# Minibinder design against a bacterial DUF4065 domain-containing protein

Target sequence: MLSAITVANFFVNKGLENNKEDMTPMKVLKLSYIAYGWYLALFDKKLFNESIQAWQYGPVIPGVYNAFKSYGNSRISSPFLNGEIIPNDIEKFLNKIWEVYNAYSGWQLSAITHQPNTPWSKTWQGIPNAVISDEIIKTHYLELARR

Starting design (94 residues): MKELKLGGKDYEKELKKKKEEIDKNPKKLIKEALRYLKESLPEIKDKELKEKAEKLIDRVENEPIPASEYGELYLELDFVLFEVADEKIKEEEQ

Structure prediction before any mutation:
Amino acid sequence: MLSAITVANFFVNKGLENNKEDMTPMKVLKLSYIAYGWYLALFDKKLFNESIQAWQYGPVIPGVYNAFKSYGNSRISSPFLNGEIIPNDIEKFLNKIWEVYNAYSGWQLSAITHQPNTPWSKTWQGIPNAVISDEIIKTHYLELARR
Amino acid sequence: MKELKLGGKDYEKELKKKKEEIDKNPKKLIKEALRYLKESLPEIKDKELKEKAEKLIDRVENEPIPASEYGELYLELDFVLFEVADEKIKEEEQ
């Protein structure tokens, strides 16, 4: 089971390899959250152990936010080194997430994950850091998988 | 191993449609984010964060902003809102 930062590092490195200038902390965070949701739906397993939290303005992975927040809304210029290696099967999965979502901007991904009828909206009731349950996330992405 | 697929043909079409809806209504998203930031402003404790929020509000309300910059503007608003939320969470942990 990977750390959430290792998943985020995958997307940071993909952005660097592809010269993507829009790989901000928020885009990387949203890609990591989306990957977590699809992994739950496709494999019935947690991609990482950290909780997804409902903050007032969207879903957050606190460890990923804290690791990269110093970049503000600017492009991340290097991964947050932690020595973890991504297994080949998970790398294949993360490549698929990249293929589908990398063309969408951070603001489009933020807006999509902050919409009505999302795991965030079903969790947010004014509690500043409520955990978005794996059940709510999995149910949402299973529904998407059927489309 | 099964074919790795996030959804069917309909999912990608729906995702693209949602992108188009968001692109069609960028001012609505900006207006919403601005309202939240203004509501939060009196509660911001960190001086630098409060000044950043005030400058951003002033820019959004009082400067002409080209349509090509709406995406970046939303990202700025969104990030500041997450900084405000982070501050509030940290205060409650103390």
């Amino acid at each position: 089971m990977l750390s959430a930062i290792t998943v985020a590092n995958f997307f940071v490195n993909k952005g660097l390899e592809n010269n993507k200038e829009d790989m901000t902390p928020m885009k990387v965070l949203k890609l990591s959250y989306i990957a977590y949701g699809w992994y739950l739906a496709l494999f019935d397993k947690k991609l990482f152990n950290e909780s997804i939290q409902a903050w007032q303005y969207g879903p957050v992975i606190p460890g990923v936010y804290n690791a990269f927040k110093s970049y503000g809304n600017s492009r991340i210029s290097s991964p947050f080194l932690n020595g973890e290696i991504i297994p080949n099967d998970i790398e294949k999965f993360l490549n698929k997430i990249w293929e589908v979502y990398n063309a969408y901007s951070g603001w489009q991904l933020s807006a999509i994950t902050h919409q009505p009828n999302t795991p965030w909206s079903k969790t947010w009731q004014g509690i500043p850091n409520a955990v978005i349950s794996d059940e709510i996330i999995k149910t949402h992405y299973l529904e998407l998988a059927r489309r | 191993m099964k074919e790795l697929k996030l959804g069917g043909k309909d999912y990608e079409k729906e995702l693209k449609k949602k992108k188009e809806e968001i692109d069609k209504n960028p001012k609505k998203l900006i207006k919403e984010a601005l309202r939240y930031l203004k509501e939060s402003l009196p509660e911001i404790k960190d001086k630098e964060l409060k000044e950043k929020a005030e400058k951003l509000i002033d820019r959004v309300e009082n400067e002409p902003i080209p349509a090509s910059e709406y995406g970046e503007l939303y990202l700025e608003l969104d990030f500041v809102l997450f900084e405000v939320a982070d501050e509030k969470i940290k205060e409650e942990e103390q």

The site on this bacterial DUF4065 domain-containing protein had two main regions. The binder's N-terminal loop and first helix lay along target Trp38, the helical stretch from Phe93 to Ile112, and the terminal Arg147. Its fourth helix crossed target Trp107, Met26, Trp55, Tyr57, Tyr65 and Lys69. All structures here were modeled, so every effect on binding is a prediction and not a measurement.

Candidate 1. K16Q left computed binding about level with the starting design. Binder Lys16, in the first helix, only grazed target Tyr104, and glutamine did the same. The positive charge appeared to matter little at this peripheral position. The starting sequence remained the working design.

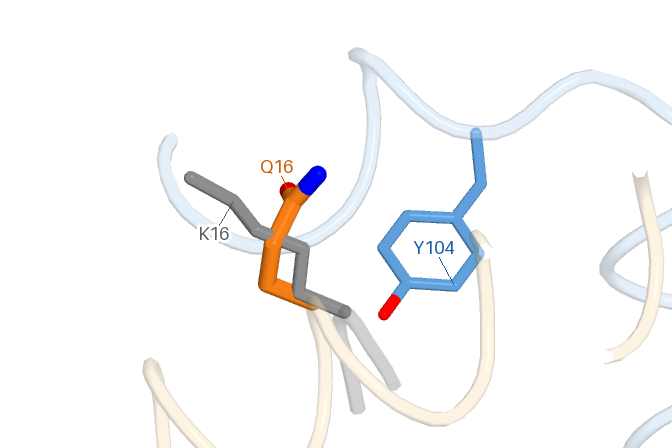
K16Q beside target Tyr104, with the old side chain in gray, the new one in orange and the target in blue. In every panel, a dashed line is a polar contact in that particular model; some don't hold up in repeat predictions, and the text doesn't count them.

Candidate 2. L6V with D86G was predicted to impair binding severely, and neither was kept. In the binder's loop, Leu6 had rested against target Trp38, Lys96, Ile97, Val100 and Tyr101; the shorter valine no longer reached Tyr101. Nearby backbone hydrogen bonds to target Arg147 also disappeared. In the fourth helix, glycine gave up Asp86's salt bridge to target Lys69 and most of its packing against Trp55 and Tyr65. Glycine also tends to destabilize helices, so either mutation could have been costly.

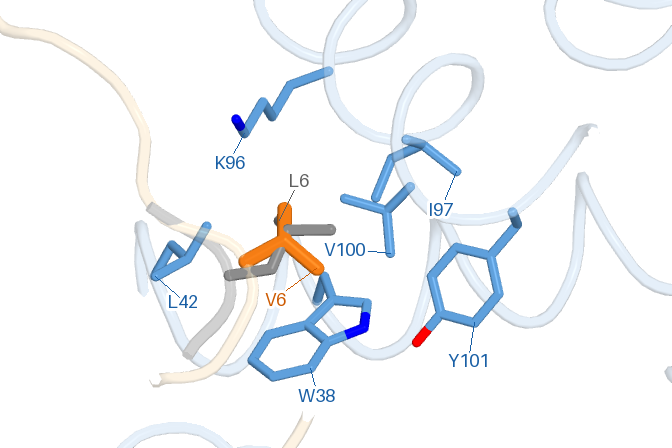
L6V among target Trp38, Lys96, Ile97, Val100 and Tyr101.

Candidate 3. For E83N, the predicted effect was strongly negative. Binder Glu83 had only brushed target Tyr65, and asparagine made no lasting contact. Elsewhere, binder Leu75 lost target Gly106 and binder Phe79 lost target Lys69, while a few other contacts formed. These shifts did not clearly explain so large an effect, though asparagine's poor helix propensity may have contributed. Glu83 stayed.

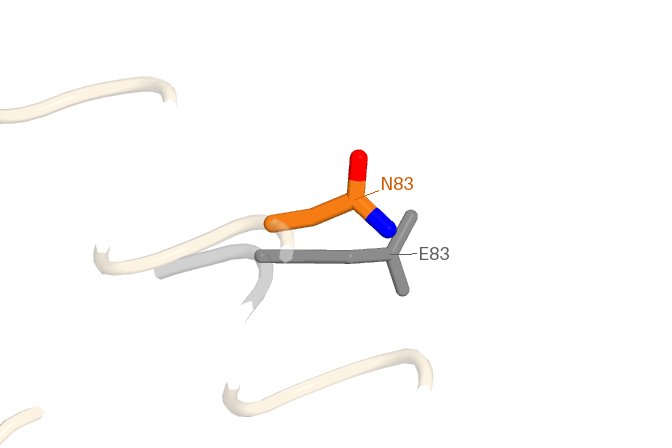
E83N, with the old binder laid onto the new pose and no target residue near enough to be drawn.

Candidate 4. M1I and L4K together underperformed in silico and were dropped. Isoleucine settled against target Phe43 and Phe93, where Met1 had made no stable contact. However, Leu4's packing against target Phe93 and Lys96 gave way to a backbone hydrogen bond with Lys96, and the binder's backbone bonds to target Arg147 were lost. Lysine plausibly fitted poorly on this aromatic patch flanked by target lysines, but it was not tested alone.

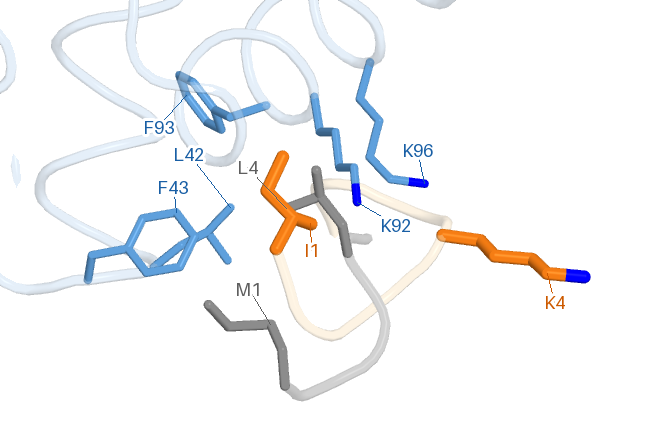
L4K and M1I near target Phe43, Lys92, Phe93 and Lys96.

Candidate 5. With F79L, computed binding went down sharply. The ring of binder Phe79, in the fourth helix, had lain against target Met26, Lys69 and Gly72, whereas leucine packed only against Asn73. Binder Leu75 also came away from target Gly106 and Trp107. New backbone hydrogen bonds to target Tyr104 and Ala145 evidently did not compensate. The surface over Gly72 seemed to need a broad, flat side chain, and phenylalanine was retained.

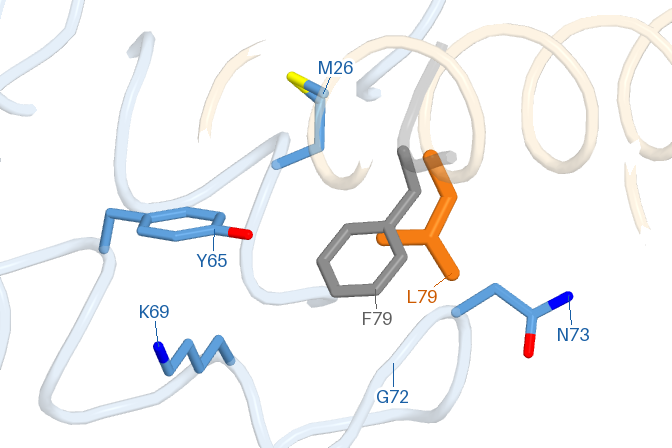
F79L with target Met26, Tyr65, Lys69, Gly72 and Asn73.

Candidate 6. Y11V plus A85Y was expected to reduce affinity greatly, leaving the working design unchanged. Binder Tyr11 had packed against target Trp38, Tyr101, Leu144 and Arg147 and hydrogen-bonded to Tyr101 and the Arg147 backbone. Valine kept only Trp38, and binder Glu14 lost its salt bridge to Arg147. Tyrosine at binder position 85 kept target Trp55 while adding Gln56 and a hydrogen bond to the Asn129 backbone. Removing Tyr11 was the likelier cause, although the pairing left this unproven.

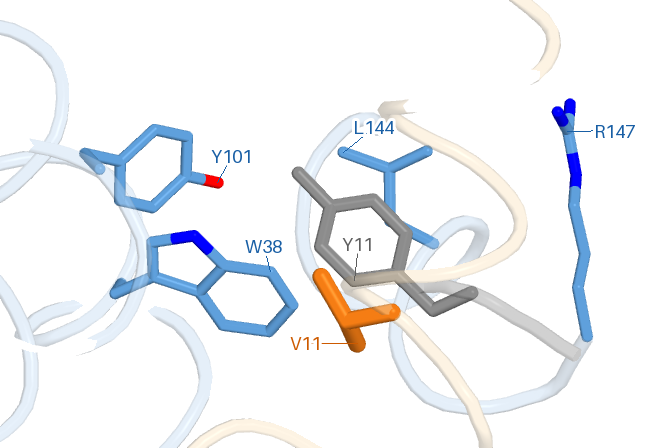
Y11V with target Trp38, Tyr101, Leu144 and Arg147.

Candidate 7. F82L outperformed the working design in silico and replaced it. Binder Phe82, in the fourth helix, had touched target Met26, Trp55, Tyr57, Gly58 and Val60. Leucine packed against Met26 and Tyr65, and binder Leu75 now reached Met26 too. The narrower set of contacts at position 82 did not by itself explain the gain; a smaller hydrophobic side chain may have let the helix seat more comfortably.

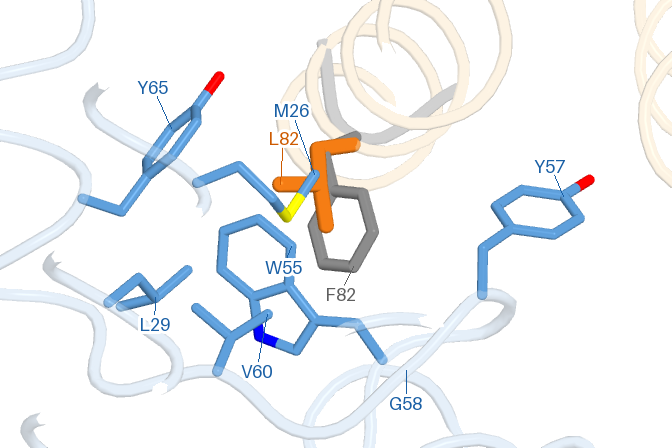
F82L among target Met26, Trp55, Tyr57, Val60 and Tyr65.

Candidate 8. The predicted effect of L6P with D78E was negative by a wide margin, and both were discarded. Of binder Leu6's target partners, proline kept only Trp38, and binder Leu4 lifted off target Phe93 and Lys96. Glutamate at position 78 preserved aspartate's packing against target Met26 and its hydrogen bond to Ser110. Suspicion therefore fell on the short, rigid proline, consistent with the earlier candidate carrying valine there, although neither was tested singly.

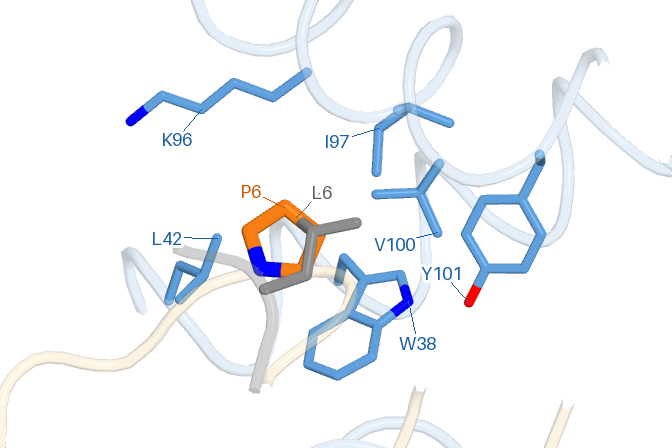
L6P with target Trp38, Lys96, Ile97, Val100 and Tyr101.

Candidate 9. Computed binding went down with K5V and L82A. Binder position 5 merely skimmed target Leu42 as either lysine or valine. Alanine at 82 kept target Met26 but lost Tyr65, while binder Leu75 lost Met26 and binder Phe79 lost Tyr65. Taken with F82L, this suggested that the pocket preferred a medium-sized hydrophobic residue, though K5V may have contributed. The working design kept Lys5 and Leu82.

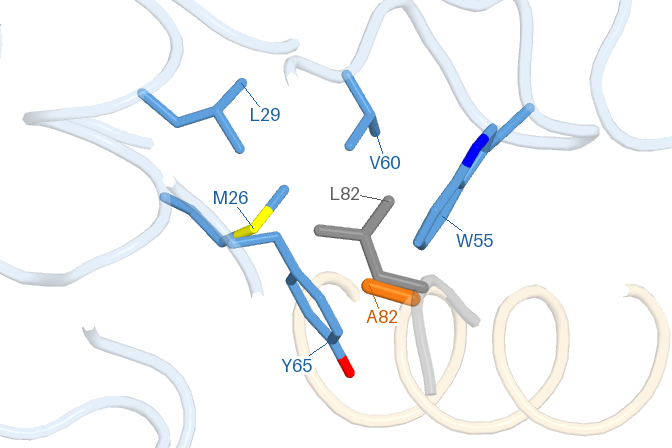
L82A with target Met26, Trp55, Val60 and Tyr65.

Candidate 10. D78S was predicted to impair binding and was not carried forward. Binder Asp78 had packed against target Met26 and hydrogen-bonded to the Ser110 hydroxyl. Serine made only glancing contact with these residues and Tyr57. It was probably too short to make the bond that both aspartate and glutamate had formed.

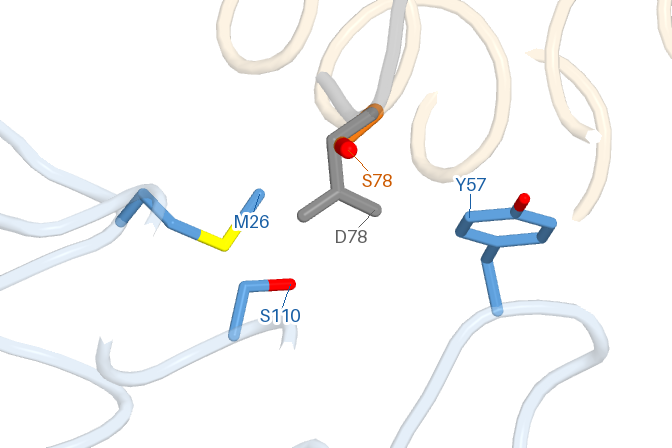
D78S near target Met26, Tyr57 and Ser110.

Candidate 11. Combining F79L with D86W caused a large drop in computed binding, so the working design stood. Leucine at binder position 79 touched target Met26 and Asn73 but lost Tyr65, Lys69 and Gly72. Tryptophan at 86 kept target Trp55 and Tyr65 and added Asn66, but could not make the salt bridge to Lys69. Since F79L alone had already fared very poorly, the share due to D86W was unclear.

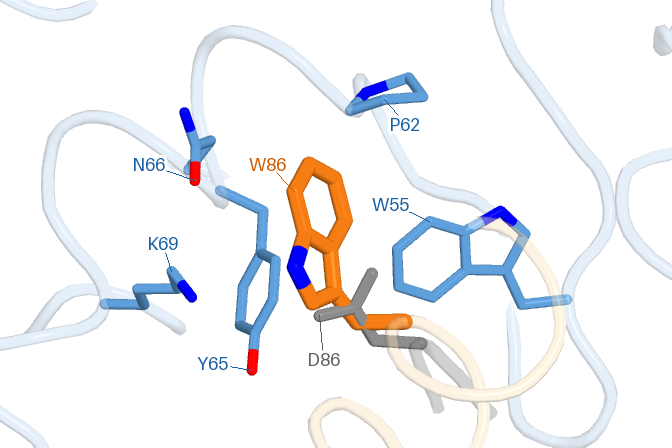
D86W with target Trp55, Tyr65, Asn66 and Lys69.

Candidate 12. D23N with L81N was expected to reduce affinity, and neither was adopted. Binder Asn23 still hydrogen-bonded to target Gln108, and binder Asn81 still packed against target Tyr57, so the contacts offered no explanation. A polar amide may have been a poorer partner than leucine for the tyrosine ring, or the lost charge at 23 may have mattered.

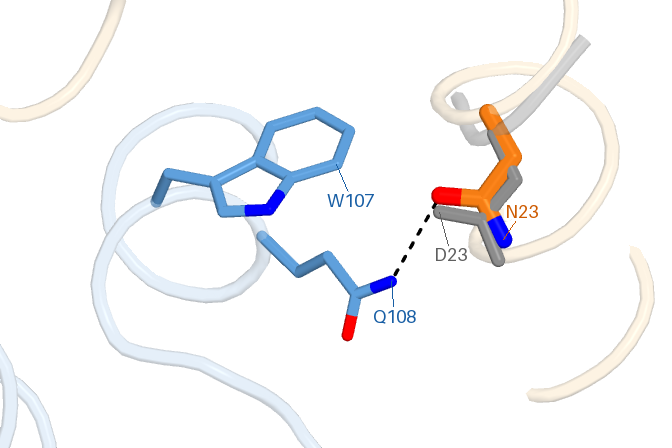
D23N beside target Trp107 and Gln108.

Candidate 13. E12L with L75E was predicted to improve binding, and both entered the working design. Leucine at binder position 12 made less contact with target Val100 than glutamate had. At 75, glutamate kept leucine's packing against target Met26 and Trp107, extended it to Thr24 and Gly106, and hydrogen-bonded to Thr24 and the Trp107 backbone. A carboxylate suits a spot with hydroxyl and backbone donors, making L75E the more plausible source of the gain, though it was not isolated.

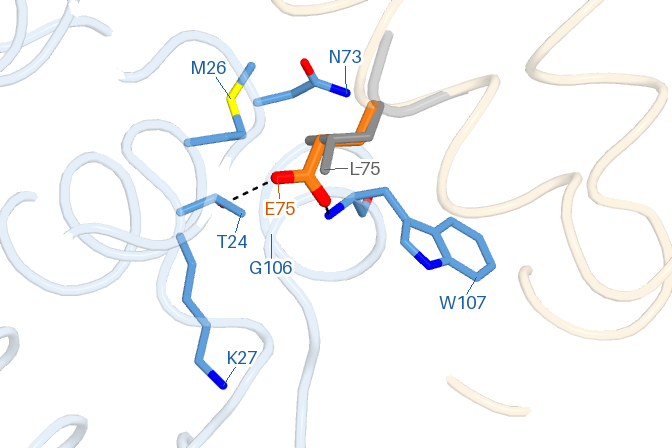
L75E among target Thr24, Met26, Gly106 and Trp107.

Candidate 14. K19A and F79W were together expected to enhance affinity, and both were carried forward. Binder Ala19 kept lysine's contacts with target Tyr104 and Gln108 and added a backbone hydrogen bond to Gln108. Trp79 covered the same target residues as phenylalanine had: Pro25, Met26, Tyr65, Lys69 and Gly72. Target Trp107 gained a hydrogen bond from binder Asp23 and contact with binder Glu72, while losing binder Pro26 and Leu29. Closer approach of the first helix or a broader ring at 79 could each have helped.

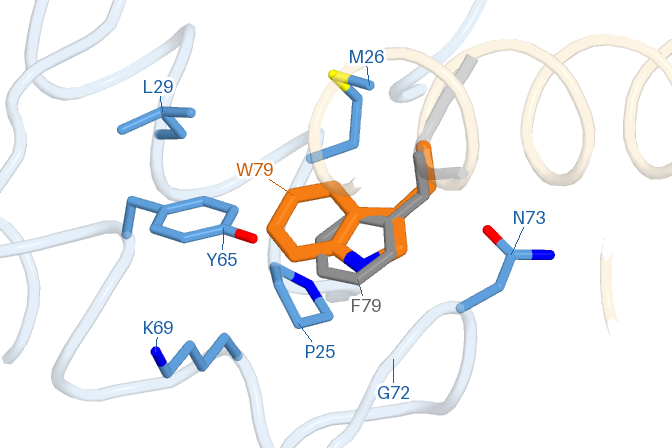
F79W with target Pro25, Met26, Tyr65, Lys69 and Gly72.

Candidate 15. E75M with D86S underperformed the working design in silico and was set aside. Methionine at binder position 75 packed only against target Trp107, without glutamate's hydrogen bonds. Serine at 86 still touched target Trp55 and Tyr65 but lacked the salt bridge to Lys69. Each mutation removed a carboxylate with a specific partner, so either could have accounted for the decline.

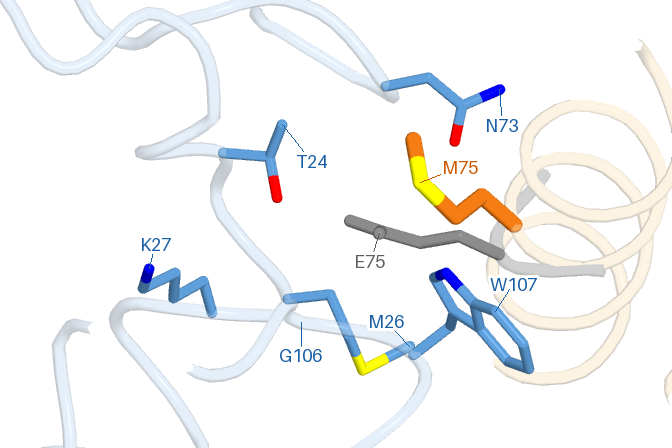
E75M with target Thr24, Met26, Gly106 and Trp107.

The best design overall was candidate 14, carrying E12L, K19A, L75E, F79W and F82L. Its predicted binding was far better than the starting design's, and its interface was modeled with confidence.

Final design: MKELKLGGKDYLKELKKKAEEIDKNPKKLIKEALRYLKESLPEIKDKELKEKAEKLIDRVENEPIPASEYGELYEELDWVLLEVADEKIKEEEQ

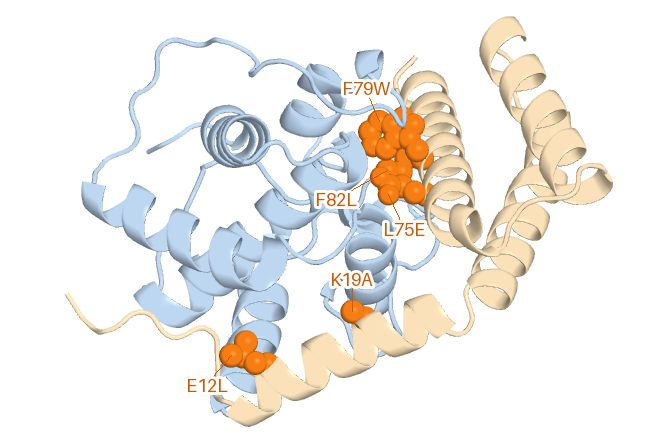
The whole final complex, with the target in pale blue, the binder in pale orange and the side chains that differ from the start as orange spheres.

Against this target, the predictions favored a fourth helix with an aromatic ring at binder position 79, over target Gly72, and a medium-sized hydrophobic residue at 82, beside target Met26. They favored carboxylates around that core: binder Glu75 for target Thr24 and the Trp107 backbone, binder Asp78 for target Ser110, and binder Asp86 for target Lys69. In the other region, the preferred designs kept leucines at binder positions 4 and 6, near target Phe93 and Trp38, and tyrosine at 11, bonded to target Tyr101. A small residue at 19 suited the approach to target Gln108, while 16 accepted lysine or glutamine.

The clearest changes to avoid, each tested alone, were leucine at binder position 79, serine at 78 and asparagine at 83. The predictions also argued against lysine at 4, shorter side chains at 6 or 11, alanine at 82, polar substitution at 81 and loss of the carboxylate at 75 or 86, though those preferences rested on paired mutations and were less certain.